# Reshaping a minibinder for an ascorbate-specific EIIA protein

The surface covered by this binder was a patchwork of helices and loops on the ascorbate-specific PTS system EIIA component of Amedibacillus dolichus, where hydrophobic side chains lay among polar and charged ones. The 64-residue minibinder met it mainly through its first helix, with further contacts from its second helix and first strand.

Target sequence: MLDDILTQESVQYIECVESWKEAVVICIQPLIDQGKVDCEYISAVNRNIERYGSNFVIYPYIILPHARPEQGVKENAVSILLTKTPFHFDDNKTPVRLVIVMAPMDSKSHLQILKEISGMLYDRNSNQSIMESKSKGQLYQKIRERIGKEVK

Starting binder: MSRKEQARIMLVKMIRPAALVLGVDSDFDLVDELFPNGELTFGDVTITREELREELEEYERRNQ

All structures and binding effects described here were computed, not measured. Each variant carried one or more replacements in the binder and was compared with the parent sequence, the best design up to that point.

## The first helix and its flanks

In simulations of the complex, L22H/T41I bound far less favorably than the parent sequence. On the first helix, H22 kept leucine's backbone hydrogen bond to target R68 and added a hydrogen bond to target H110, while binder A18 lost touch with that histidine. Strand position 41 only grazed target E150, V151 and K152, before and after. These small shifts did not explain so large a loss.

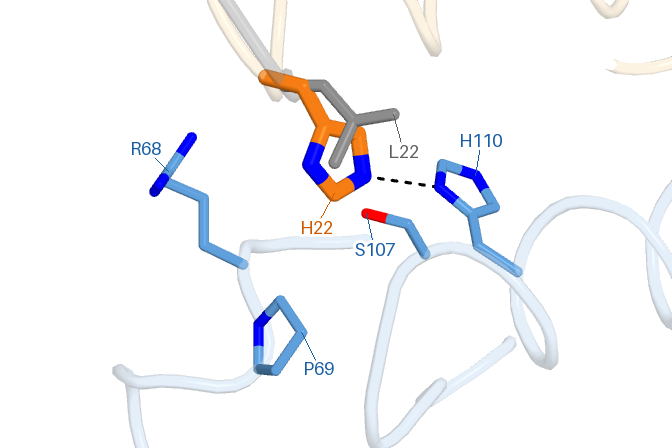
Binder replacement L22H near target R68 and H110, with the old side chain in gray, the new one in orange and target residues in blue. Only one of the repeated predictions is pictured each time, with dashes for its possible hydrogen bonds; the discussion ignores those that don't recur across predictions.

Set against the parent sequence, M10L had the advantage in predicted binding. Methionine in the first helix had rested against target I58, Y59, L121 and Y122; leucine gave up Y59 and reached S118. Its less flexible, branched side chain may have filled this hydrophobic patch at a lower cost in lost motion. M10L entered the parent sequence.

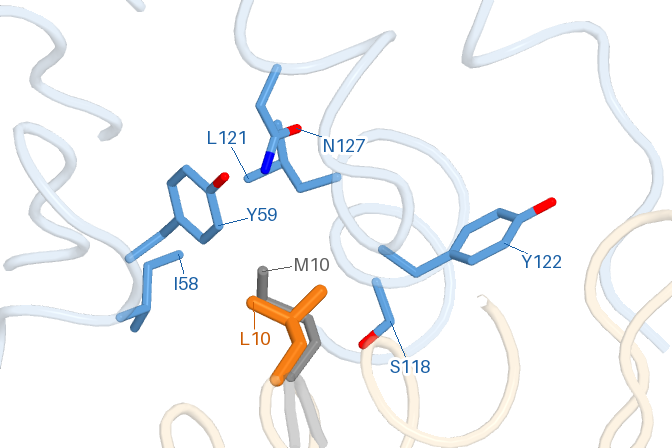
M10L among target I58, Y59, S118, L121 and Y122.

According to the prediction, M14L/L22F made the binder worse at holding the target. In the middle of the first helix, L14 retained target I58, L114 and S118 but lost L64 and I117, suggesting that methionine's reach mattered here. F22 spread onto target P69 and P104, while binder A18 and V21 lost contacts with target H110 and R68, respectively. Either replacement could have been responsible.

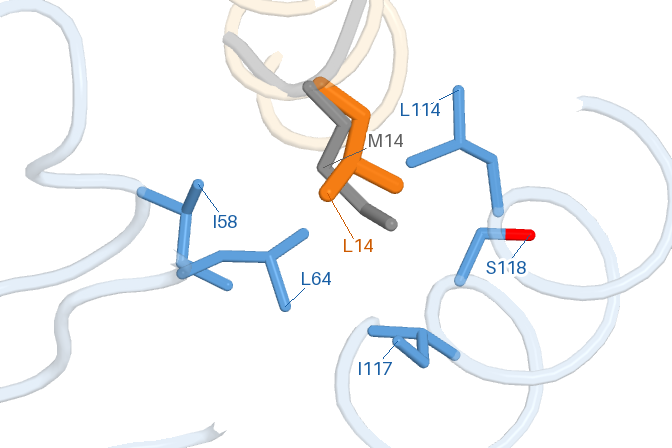
M14L with target I58, L64, L114, I117 and S118.

The modelled L30Y/L40V complex was far less favorable than that of the parent sequence. On the second helix, Y30 settled against target L111 and L114, where leucine had only brushed L111. On the first strand, the shorter V40 lost its hold on target K115. Lysine's long hydrocarbon stem offers a surface for a leucine, and losing it may have contributed.

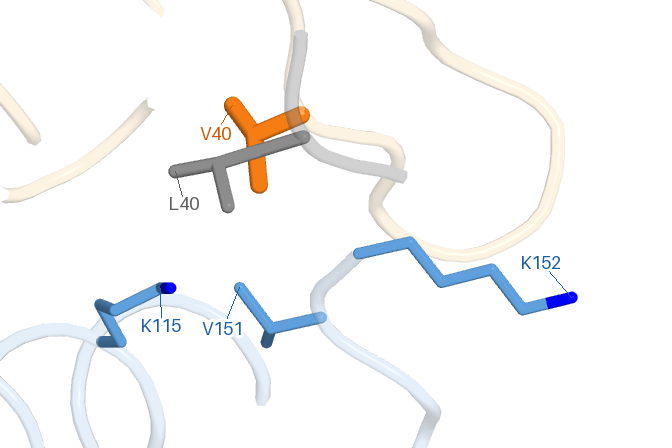
L40V near target K115, V151 and K152.

R3T/P17A came out ahead of the parent sequence in computed binding. Near the start of the first helix, T3 kept arginine's contact with target Y122 but dropped D123. Farther along, A17 kept target F56 and dropped N55. Other contacts with target Y122 and R124 also vanished, so the contacts did not explain the gain. Alanine may have steadied the helix by supplying the backbone NH that proline lacks, though it was never tested alone. Both replacements were carried forward.

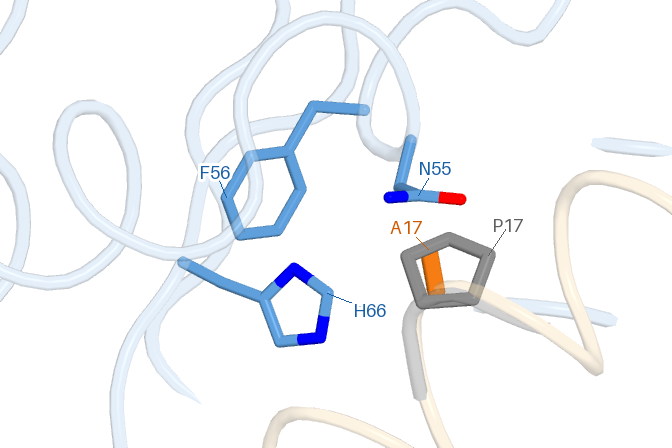
P17A beside target N55, F56 and H66.

L11S/F42E was predicted to leave the binder much worse at holding the target. Position 11 in the first helix merely skimmed target S118 with either side chain. Strand residue F42 had covered target S118, G119, Y122 and V151, but glutamate kept only G119 and Y122. Exchanging a broad ring for a charge probably hurt, and serine may also have weakened the binder's own core.

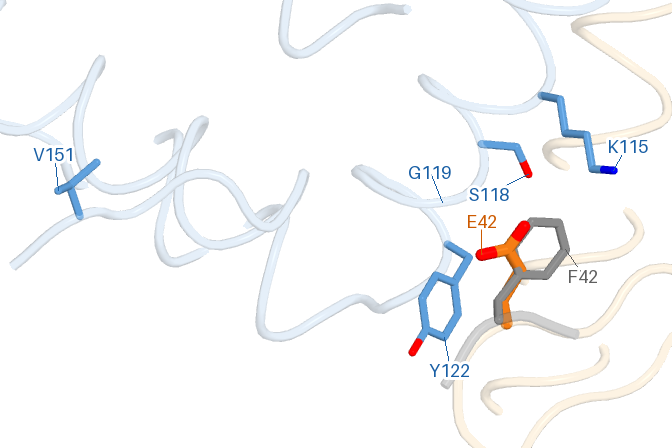
F42E with target S118, G119, Y122 and V151.

## Along the first helix

In simulation, I9L bound about as favorably as the parent sequence. Neither side chain made lasting contact with the target, consistent with a conservative exchange outside the interface. I9 stayed.

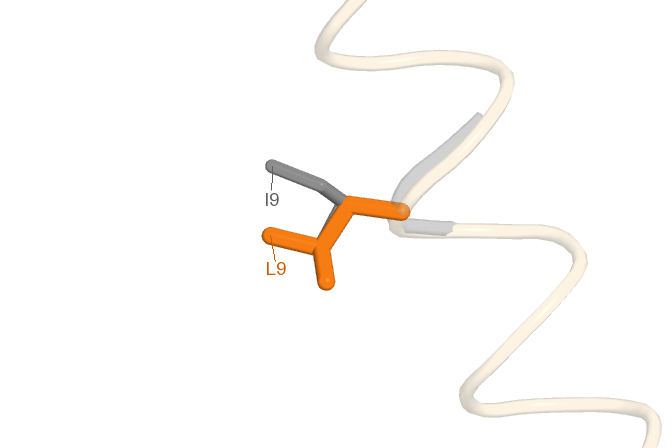
I9L, with no target residue close enough to be drawn.

Q6E against the parent sequence was roughly a tie in predicted binding. Glutamine had leaned on target Y59, whereas glutamate formed a salt bridge with target R124, and binder L10 lost target Y122. Water competes for charged groups, which may be why the ion pair brought no net benefit. Q6 stayed.

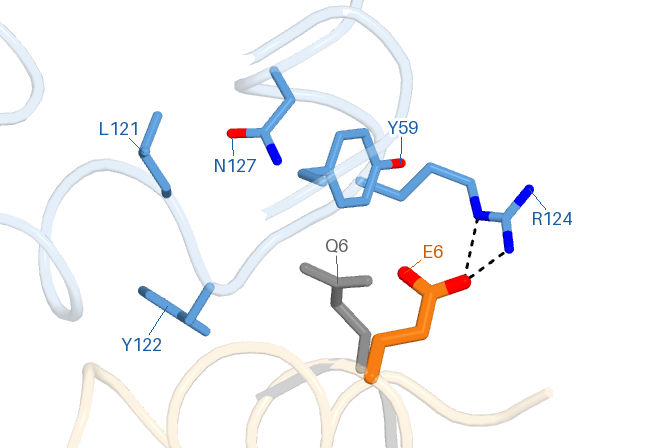
Q6E near target Y59 and R124.

According to the prediction, L10Y/L22E weakened the binder's hold. Y10 left target I58, S118 and L121 for Y59 and D123, keeping Y122, and binder M14 lost target L64. E22 gained a salt bridge with target R68 and hydrogen bonds to S107 and H110. These polar gains apparently could not offset the disturbed hydrophobic packing, or carried a cost of their own.

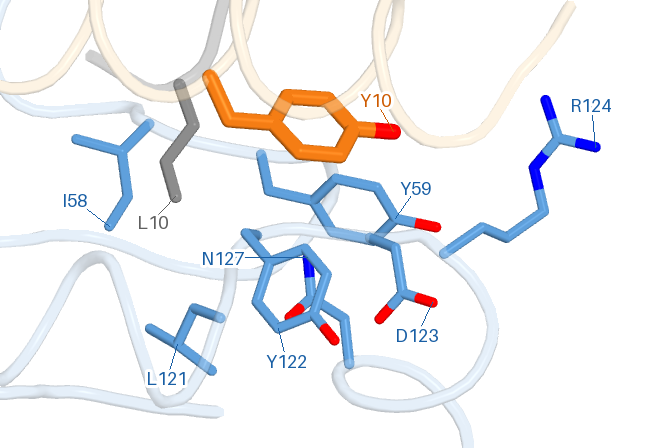
L10Y with target I58, Y59, L121, Y122 and D123.

Simulated L10Y/L22Y bound far less favorably than the parent sequence. Y10 shifted as before. Y22 touched target P69 and H110 but lacked the backbone hydrogen bond to R68, and binder A17 lost target F56. Since only position 22 distinguished this variant from the previous one, tyrosine appeared less suitable there than glutamate, at least alongside Y10.

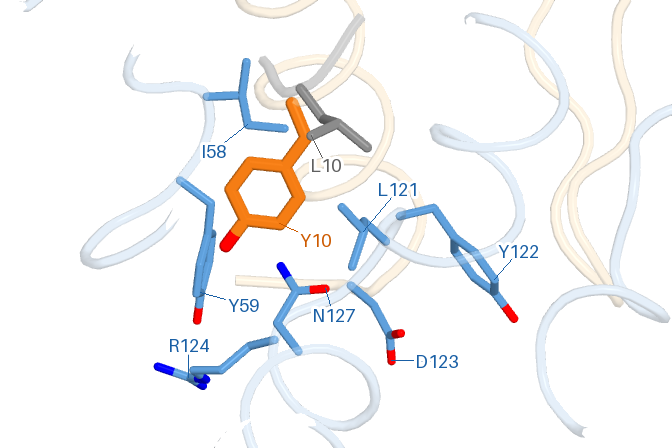
L10Y near target I58, Y59, L121 and Y122.

In predicted binding, L11I/A18S had the advantage over the parent sequence. I11, like leucine, only skimmed target S118. S18 preserved alanine's contact with target H110 and added a hydrogen bond to it, although binder V21 lost its hold on target R68. A small hydroxyl plausibly suited the histidine by adding a polar partner with little bulk, but the two replacements were not separated. Both joined the parent sequence.

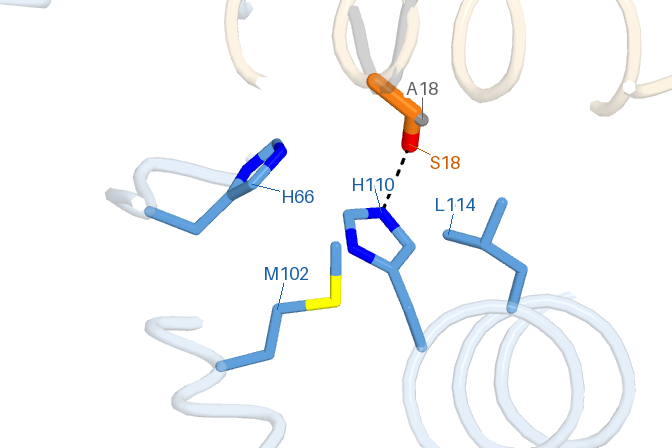
A18S with target H66, M102, H110 and L114.

## The strands and neighboring helix contacts

L40I/R62E was computed to make the binder worse at holding the target. I40 kept target K115 but lost V151, which leucine had by then been reaching. Position 62, on the third helix, stayed clear of the target. As with valine, branching next to the backbone may have fitted position 40 poorly, though the charge reversal could also have acted within the binder.

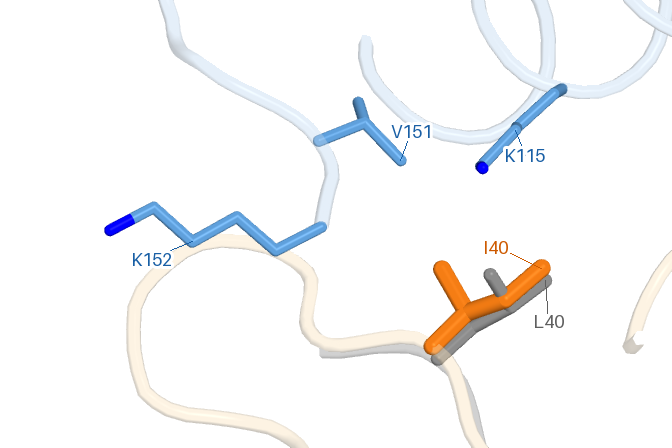
L40I near target K115, V151 and K152.

In the modelled complex, L22Y/F42Y bound less favorably than the parent sequence. Y42 covered the same target residues as phenylalanine and gained a hydrogen bond to S118, but lost the backbone hydrogen bond to Y122. Y22 added target P69, while binder S18 no longer nestled against target H110. A ring at position 22 may have crowded that area, although neither replacement was isolated.

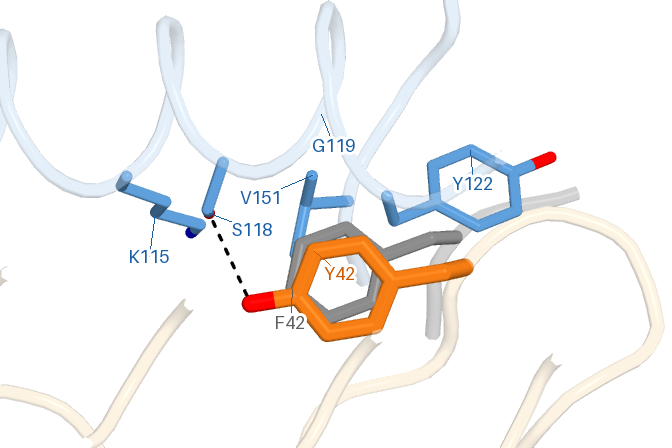
F42Y with target S118, G119, Y122 and V151.

Between E33T/T41R and the parent sequence, predicted binding strongly favored the parent. T33 on the second helix still touched target L111, and R41 only grazed target E150 and K152. The contacts offered no clear explanation. Threonine generally suits strands better than helices, so both replacements may have strained the binder's fold.

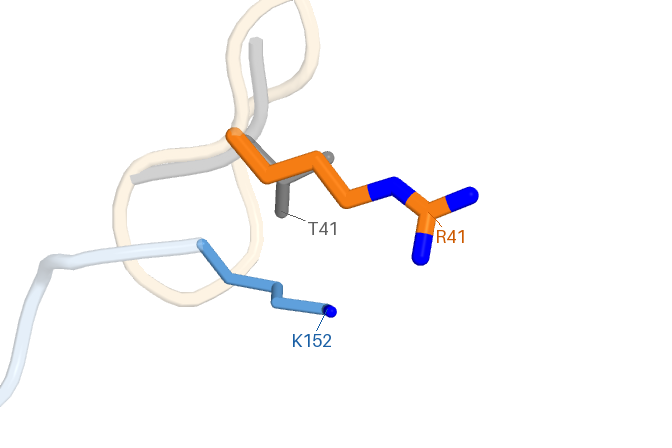
T41R near target K152.

According to the prediction, E39Q left the binder about equally good at holding the target. Glutamate on the first strand had no stable target partner, and glutamine only brushed target K152, suggesting that the charge mattered little. E39 stayed.

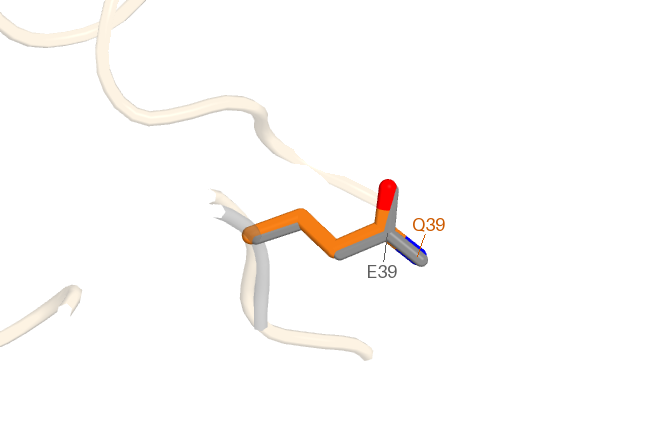
E39Q, with no target residue near enough to be shown.

Simulations had L10R/E39D binding far less favorably than the parent sequence. R10 kept target I58 and L121, added Y122 and hydrogen-bonded to the backbone of L121 and Y122. However, binder T3 and V45 lost target Y122, and binder Q6 lost target Y59. D39 hardly reached target K152. Given the tolerance of E39Q, placing a charge in the hydrophobic patch at position 10 was the likelier cause.

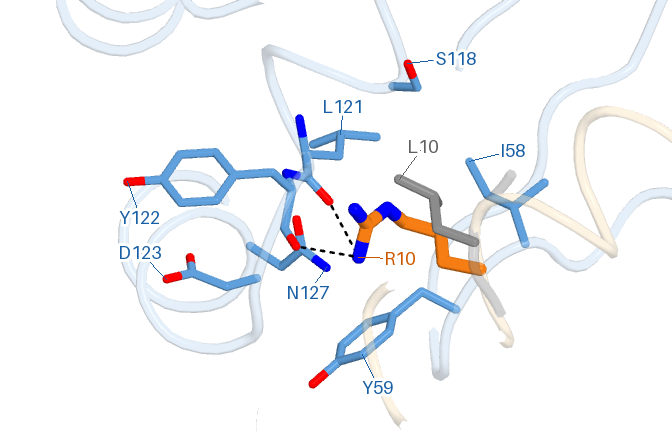
L10R among target I58, Y59, L121 and Y122.

Q6A/E39K and the parent sequence were about level in computed binding. A6 kept glutamine's contact with target R124 but lost Y59, while K39 only skirted target K152. Both positions again seemed permissive, and neither replacement was kept.

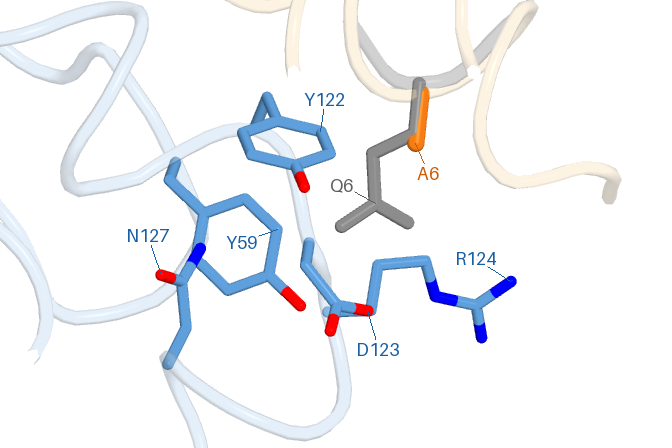
Q6A near target Y59 and R124.

V45A was predicted to make the binder worse at holding the target. Valine on the second strand had rested against target Y122, and alanine no longer reached it. Binder L10 regained that tyrosine, apparently without compensating. Valine probably contributed both a hydrophobic contact and its preference for strands.

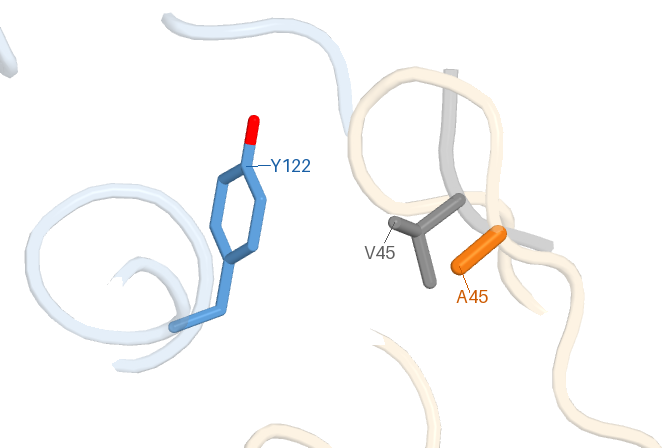
V45A beside target Y122.

## The interface as a whole

The best design carried R3T, M10L, L11I, P17A and A18S. It was predicted to bind far better than the starting design, with a confidently modelled interface.

Final binder: MSTKEQARILIVKMIRASALVLGVDSDFDLVDELFPNGELTFGDVTITREELREELEEYERRNQ

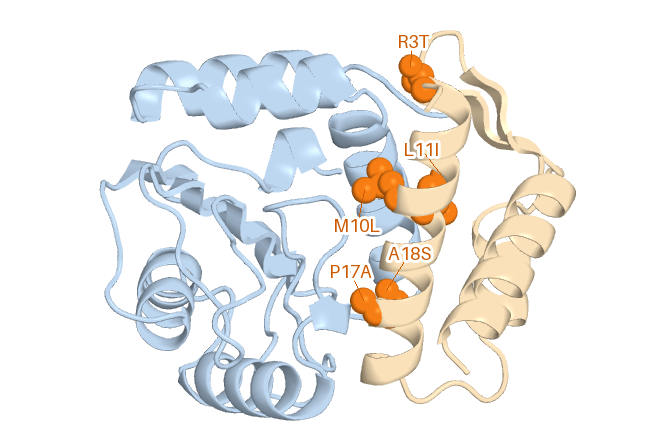
The whole final complex, with the target in pale blue, the binder in pale orange and side chains that differ from the start as orange spheres.

The predictions favored a hydrophobic center on the binder's first helix: L10 against target I58 and L121, and the long M14 reaching target L64 and I117. Farther along, they favored the small A17 at target F56 and S18 at target H110, with binder L20 and L22 making backbone hydrogen bonds to target Y52 and R68. On the strands, they favored L40 across target K115 and V151, and F42 and V45 against target Y122. Of these preferences, only L10 and V45 rested on single replacements.

Binder positions 6, 9 and 39 tolerated change. The predictions disfavored shrinking V45 and, within paired replacements, bulky or charged residues at 10, rings or glutamate at 22, valine or isoleucine at 40, and departures from T41 or F42. New hydrogen bonds and salt bridges often failed to improve predicted binding, so the favored approach was to preserve the hydrophobic fit and add polar groups only where they left it intact.